Designing a nanobody against STAG3-like protein 3

The target is human STAG3-like protein 3: MIFSMLRKLPKVTCRDVLPEIRAICIEEIGCWMQSYSTSFLTDSYLKYIGWTLHDKHREVRVKCVKALKGLYGNRDLTARLELFTGCFKDWMVSMIMDREYSVAVEAVRLLILILKNMEGVLMDVDCESVYPIV

The starting nanobody, numbered sequentially along its chain: QVQLQESGGGLVQPGGSLRLSCAASGFTFSDYLMYWVRQAPEKGLEWVSTITSFRNRPYYKDSVKGRFTVSRDNAKNTLYLQMNSLKPEDAAQYYCAALRPGYYGFELYRGQGTQVTVSS

Folding the sequences together gives this model.
Amino acid sequence: MIFSMLRKLPKVTCRDVLPEIRAICIEEIGCWMQSYSTSFLTDSYLKYIGWTLHDKHREVRVKCVKALKGLYGNRDLTARLELFTGCFKDWMVSMIMDREYSVAVEAVRLLILILKNMEGVLMDVDCESVYPIV
Amino acid sequence: QVQLQESGGGLVQPGGSLRLSCAASGFTFSDYLMYWVRQAPEKGLEWVSTITSFRNRPYYKDSVKGRFTVSRDNAKNTLYLQMNSLKPEDAAQYYCAALRPGYYGFELYRGQGTQVTVSS
Repeated sequence: MIFSMLRKLPKVTCRDVLPEIRAICIEEIGCWMQSYSTSFLTDSYLKYIGWTLHDKHREVRVKCVKALKGLYGNRDLTARLELFTGCFKDWMVSMIMDREYSVAVEAVRLLILILKNMEGVLMDVDCESVYPIV
Repeated sequence: QVQLQESGGGLVQPGGSLRLSCAASGFTFSDYLMYWVRQAPEKGLEWVSTITSFRNRPYYKDSVKGRFTVSRDNAKNTLYLQMNSLKPEDAAQYYCAALRPGYYGFELYRGQGTQVTVSS
């Protein structure tokens, strides 16, 4: 049984886990959701990615964006991303203004994938935000 | 009850080798990302190496890359760190840790550590 027993285990805040470990963990979750989507592409794992998009460390934020790019780049999965997209769209758009260039560039690339693969999800205002950066 | 028990530390000369082991129990070992961190006296925790649960991908801090090899045996619930070409700067308490992302944060366990001392 692979699914989580989270409510019975100790919790540690993101602050208590080294950024290198947080980044690797996010990358692994992204791989799980793509390779074993039936078992791992769930709202619980997506919520964890969404929460981590505002991580203080650029390496962690980059890994979050790259994990999402892997999901939004696969049209077979995009229908399963609709709830996540509605919940975290504003956060993802805001990342085009990230203080770290590498994060901002990846965020722009992510929003282009969302526009391409999910009709009607981005409002005209969101597209204007992406366009000035590109 | 979750347990992580490190072993294999000791005193070694510069250039020598040690193999650390970490025996795990009380959780589904194959579900967890496993890693090594170390702490020298009066210094903070330093990440050393990680091996993922998905496809067992190893990662290394730059200063140990090429000298250390992390591995895991999911059948034995054991994590390993092969340390070659040891330097005085590698002397530290080495901790085994298990991590997976959870719905409300990280699930993290860490062992008590094993001491590695490097001296001529």

All structures here, and all verdicts on whether binding rises, falls or holds, are computed rather than measured.

Problem: What is the expected binding outcome of Y35L+S53M+G105T in the nanobody?

Solution: Probably diminished binding. Position 35 still touches target I21, and T105 gains a hydrogen bond to target K8. M53 lies against target W32 but gives up serine's hydrogen bonds to target E28, and the neighbouring F54 backbone loses its own. These losses may outweigh the gains, though no single replacement can be blamed. The starting sequence remains the working design.

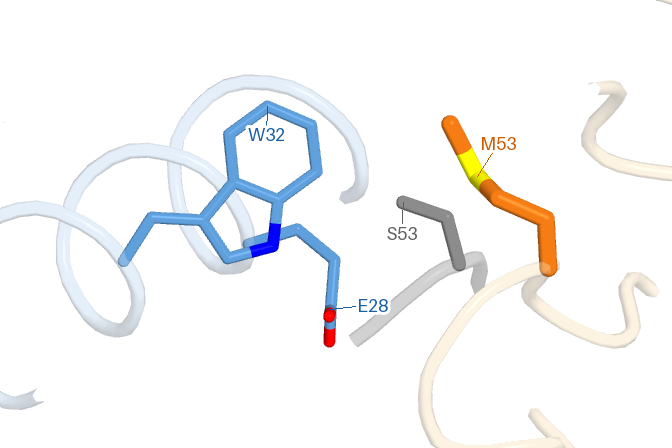
S53M beside target E28 and W32, with the old side chain gray, the new one orange and target residues blue. These views use one predicted model apiece and draw its polar contacts as dashes; a bond that most other predictions lack is treated as absent in the text.

Problem: What does F106M mean for binding to the target?

Solution: Predicted binding is about unaltered. Methionine in this CDR3 position preserves the backbone hydrogen bond to target V12 and the packing against target C25 and Y48, while exchanging target V17 for T13 and C14. One hydrophobic side chain seems to stand in for another, and F106 stays.

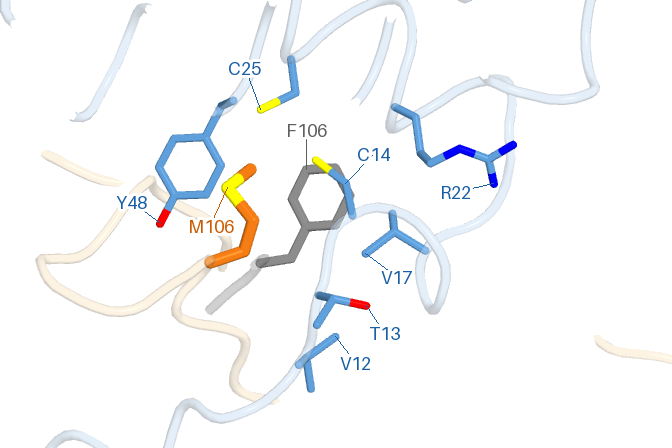
F106M among target V12, C14, V17, C25 and Y48.

Problem: Would F106I be a step backward for this binder?

Solution: No, the prediction is more like standing still. Isoleucine keeps target Y48 and reaches L9, but lets go of V12, V17 and C25. The nanobody shifts, and new contacts, including a salt bridge from its R110 to target D16, may compensate. The variant is not kept.

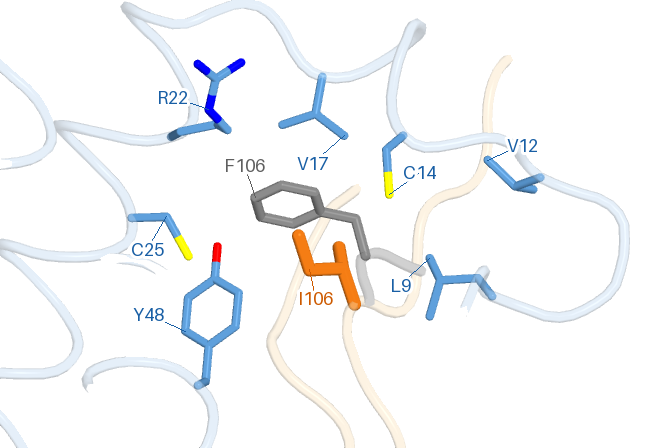
F106I with target L9, V12, V17, C25 and Y48.

Problem: How is binding expected to respond to T52W?

Solution: It is probably unchanged. Threonine in CDR2 rests against target E28, and the much larger tryptophan also reaches target C25 and W32. However, the nanobody moves, and its S53 and F54 lose hydrogen bonds to target E28. Gains and losses plausibly cancel, and T52 stays.

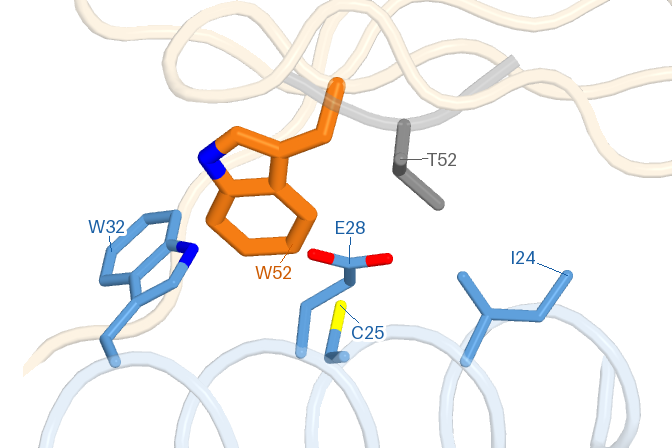
T52W near target C25, E28 and W32.

Problem: What is the binding consequence of Y35A+T52R+Y109F?

Solution: Reduced binding is predicted. Originally, binder Y35 meets target I21, T52 meets target E28, and Y109 grazes target P10. The variant cannot be placed reliably on the target, so there are no new contacts to explain the result or single out a replacement. It is dropped.

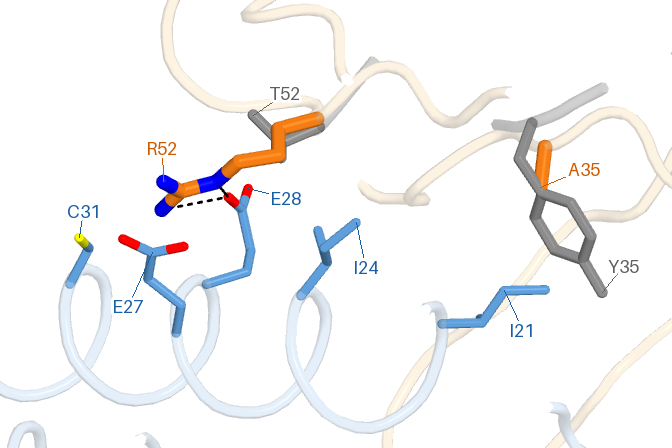
T52R and Y35A with target I21, I24 and E28.

Problem: Would E107L set this binder back?

Solution: No, modelled binding stays about level. Glutamate only brushes target P10, whereas leucine lies against target L9 and K11. The repositioned nanobody gains contacts near the target's N-terminus but loses some with target I24, E28 and W32, apparently an even exchange. E107 stays.

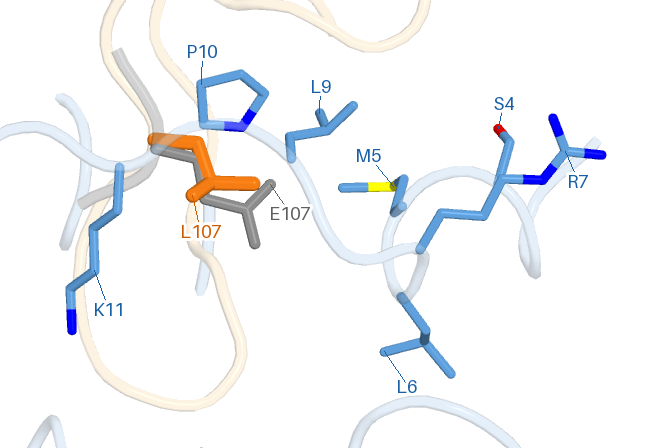
E107L beside target L9, P10 and K11.

Problem: What is the expected outcome of E107V?

Solution: Probably unchanged binding. Valine also reaches target L9, and other N-terminal contacts appear while binder F54 leaves target W32 and Y36. Neither hydrophobic replacement at 107 offers a net benefit, so the working design stands.

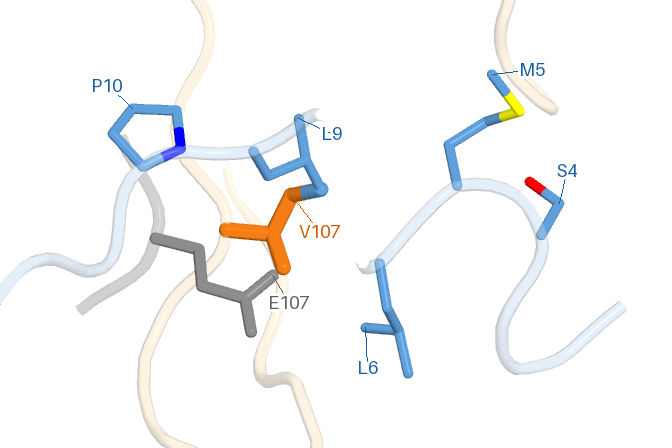
E107V beside target L9 and P10.

Problem: How does L33Y affect binding to the target?

Solution: Computed binding is reduced. Leucine in CDR1 sits against target I24, while tyrosine reaches target C25, E28 and W32 instead. The nanobody shifts, separating its T50 from target I24 and breaking hydrogen bonds to target E28. The ring may be too bulky for the original fit, and L33 is retained.

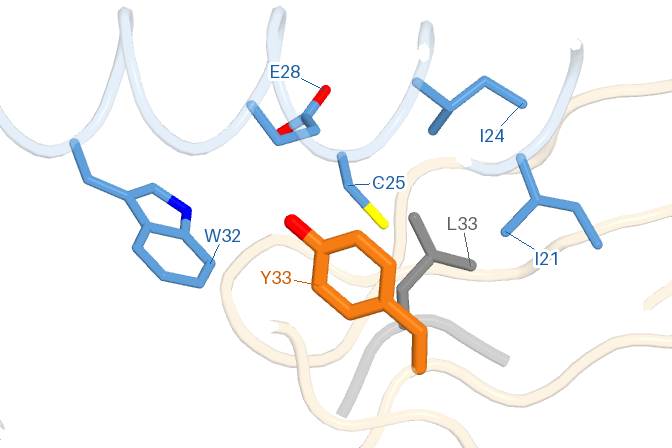
L33Y among target I24, C25, E28 and W32.

Problem: Would R100S be a step backward?

Solution: No, it is predicted to make little difference. Neither residue touches the target consistently. In the altered pose, binder R57 gains a salt bridge to target E28, perhaps offsetting the hydrogen bonds that binder S53 and F54 lose there. R100 stays.

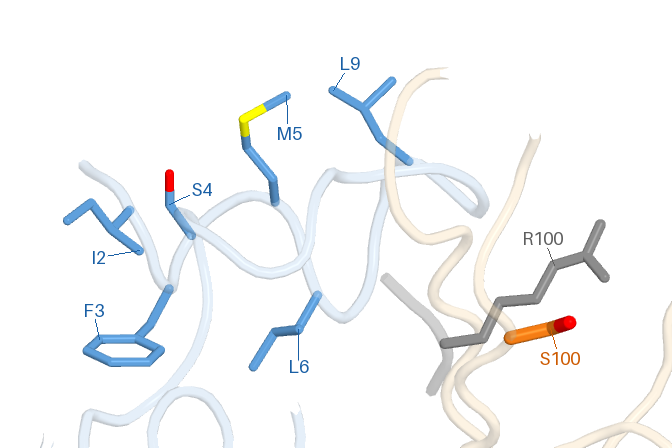
R100S with target F3, S4, M5 and L6.

Problem: What is the expected binding outcome of P101L?

Solution: Improved binding is predicted. Proline contacts target C25, I29 and Y45, and leucine keeps the last two while exchanging C25 for Y48. Its longer hydrophobic side chain probably suits this nonpolar patch on the target's helices, even though binder S53 and F54 lose hydrogen bonds to target E28. P101L enters the working design.

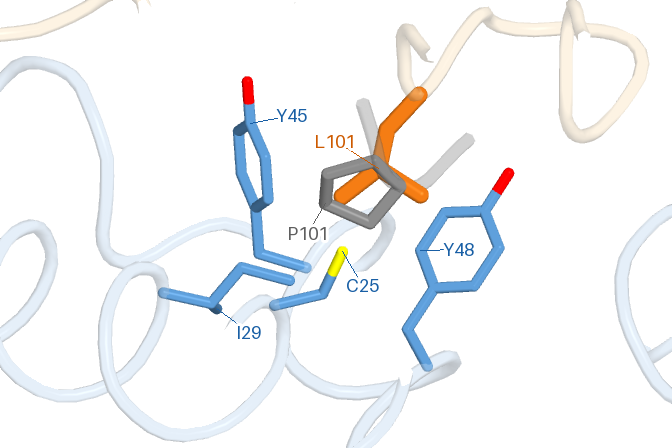
P101L among target C25, I29, Y45 and Y48.

Problem: What does adding G105L do to binding?

Solution: Modelled binding is enhanced. Glycine skims target P10 and Y48, yet leucine finds no lasting partner, so its own contacts do not explain the gain. The effect may be indirect, since the pose changes and binder L101 trades target Y45 for C25 and W32. The working design becomes P101L+G105L.

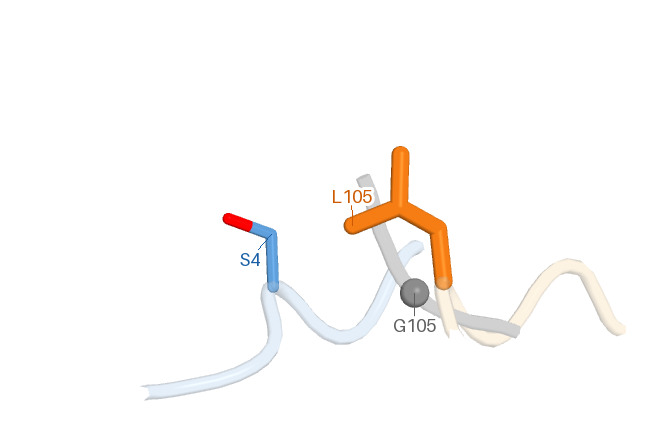
G105L with target S4, the old binder laid onto the new pose.

Problem: Would F106Y lose ground for this binder?

Solution: No, predicted binding roughly holds. In the working design, F106 now rests only on target V17. Tyrosine keeps that contact, adds target C14 and forms a hydrogen bond to target Y48 as the pose shifts. The added contacts bring no clear benefit, and the variant is set aside.

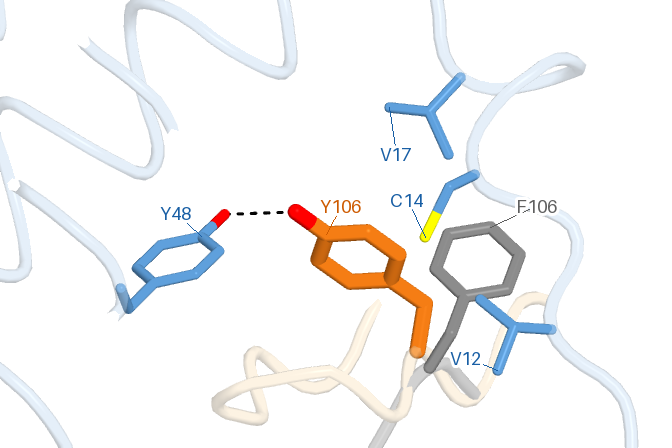
F106Y with target C14, V17 and Y48, the old binder laid onto the new pose.

Problem: What binding outcome is expected from L105G+F106Y+L108A?

Solution: Greatly improved binding is predicted. Y106 now lies against target V17, R22, C25 and Y48. The restored G105 and nearby G102 form backbone hydrogen bonds to target Y48, and Y103 forms one to target K47. A108 lightly touches target C14 and V17, where leucine had no stable contact.

Glycine's flexibility and alanine's small size may let CDR3 settle against the target. Since F106Y alone changed little and leucine at 105 had helped, the benefit seems to depend on the combination, though L108A is never tested alone. The working design becomes P101L+F106Y+L108A.

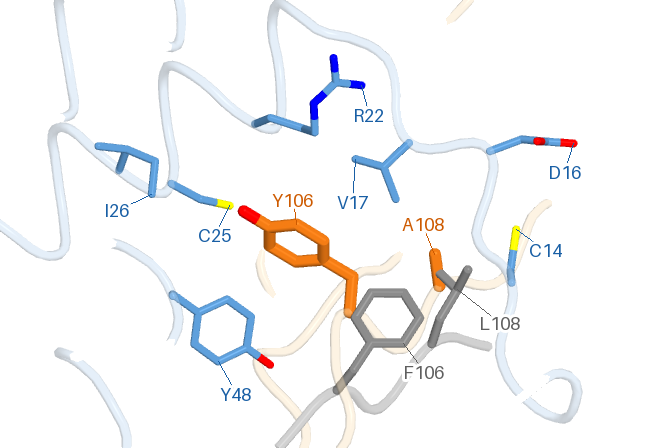
F106Y and L108A among target C14, V17, R22, C25 and Y48.

Problem: What is the binding consequence of D31E+N56G+Y106F?

Solution: Computed binding is sharply reduced. E31 gains contact with target I2, and position 56 stays uninvolved. F106 keeps target V17 and C25 but leaves R22 and Y48, meeting C14 and the V12 backbone instead. The tyrosine hydroxyl may help position the ring, although the other replacements could share the blame. The variant is dropped.

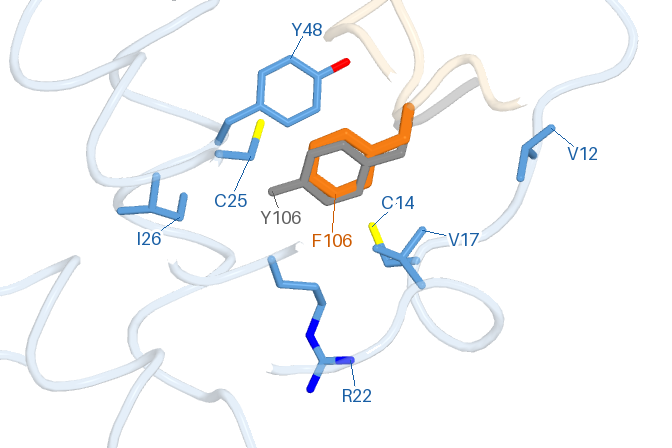
Y106F with target V12, V17, R22, C25 and Y48.

Problem: Would G102V be a step backward for this binder?

Solution: Yes, predicted binding worsens. Valine loses glycine's backbone hydrogen bond to target Y48, and the bonds from binder Y103 to target K47 and binder G105 to target Y48 go too. A branched side chain probably disfavours the loop shape that supports them. G102 stays.

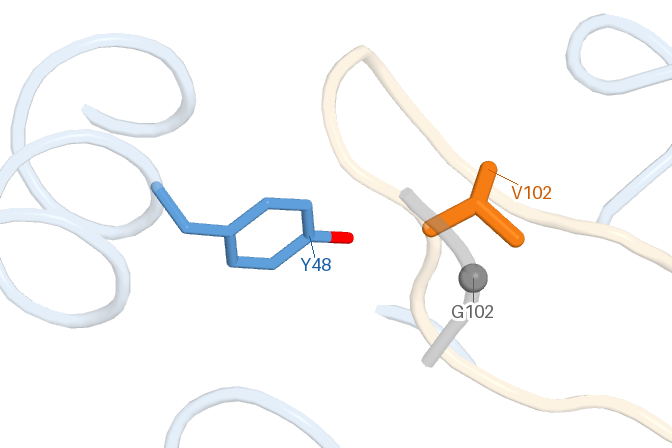
G102V beside target Y48.

Problem: How is binding expected to respond to L101I?

Solution: It is probably unchanged. Isoleucine retains target I29, W32 and Y48 and swaps Y45 for C25. This patch appears to accept either shape of a similarly sized aliphatic side chain. The working design keeps L101.

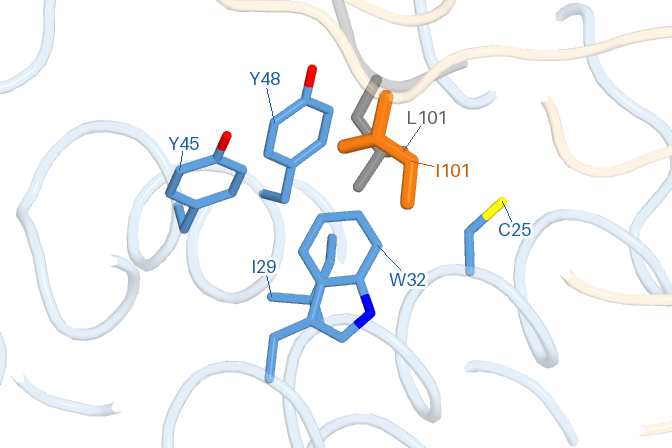
L101I among target C25, I29, W32, Y45 and Y48, the old binder laid onto the new pose.

Problem: What does L33V mean for binding?

Solution: Modelled binding falls steeply. Leucine now only grazes target I24 and C25, and valine makes no consistent contact, a small local change for so large an effect. However, the pose shifts, and binder R55, R57 and Y59 lose polar links to target Y36 and E28. With tyrosine also unfavourable earlier, leucine may be the size that seats the surrounding loops. It stays.

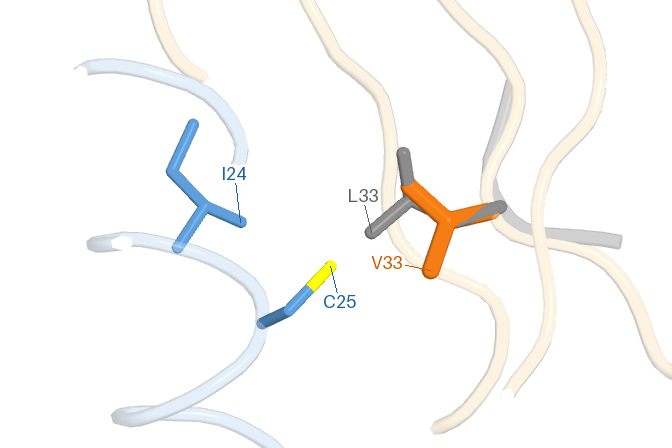
L33V near target I24 and C25.

Problem: Would Y106V set this binder back?

Solution: Yes, by a large predicted margin. Valine touches target T13 and C14 in place of V17, R22, C25 and Y48, and the displaced nanobody loses the salt bridge from its R57 to target E28. Although the starting design tolerated nonaromatic residues here, valine seems too short to span the site that tyrosine now fills. Y106 stays.

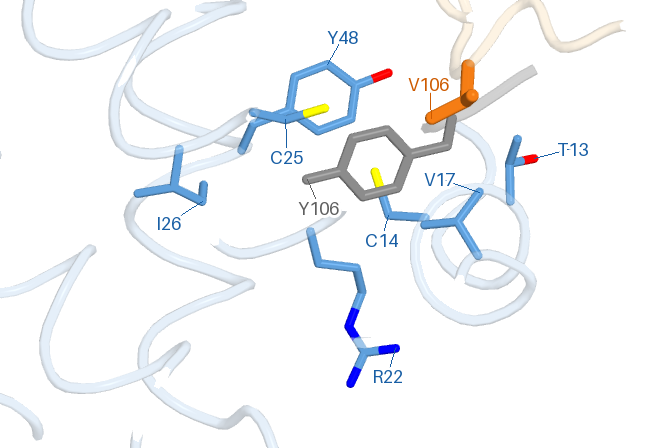
Y106V with target T13, C14, V17, R22, C25 and Y48.

The best design overall is P101L+F106Y+L108A, with a confidently modelled interface and far better predicted binding than the start: QVQLQESGGGLVQPGGSLRLSCAASGFTFSDYLMYWVRQAPEKGLEWVSTITSFRNRPYYKDSVKGRFTVSRDNAKNTLYLQMNSLKPEDAAQYYCAALRLGYYGYEAYRGQGTQVTVSS

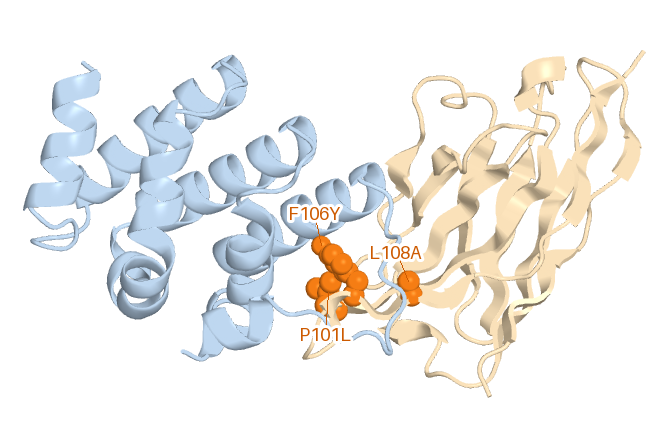
The whole final complex, with the target pale blue, the binder pale orange and side chains that differ from the start as orange spheres.

For this target, the predictions favour a CDR3 that combines hydrophobic packing with backbone hydrogen bonds. They prefer leucine or isoleucine at binder position 101, against target I29, W32 and Y48, and tyrosine at 106, across target V17, R22, C25 and Y48. That tyrosine does best in the company of G105 and A108. Glycine at 102 appears to let the loop's backbone reach target K47 and Y48.

Elsewhere, the favoured interface covers target I21 and I24 with the nonpolar surfaces of binder Y35, W47 and T50. Binder F54 sets its ring against target W32 and Y36, R55 hydrogen-bonds to target Y36, and R57 and Y59 give the acidic target E28 a positive charge and a hydrogen bond. Binder position 33 does best as leucine despite its light contact.

The predictions argue against tyrosine or valine at 33, and against valine at 102 or 106 in the final loop. They also give little reason to pursue extra contacts with the target's N-terminus, which repeatedly appear without any gain in computed binding.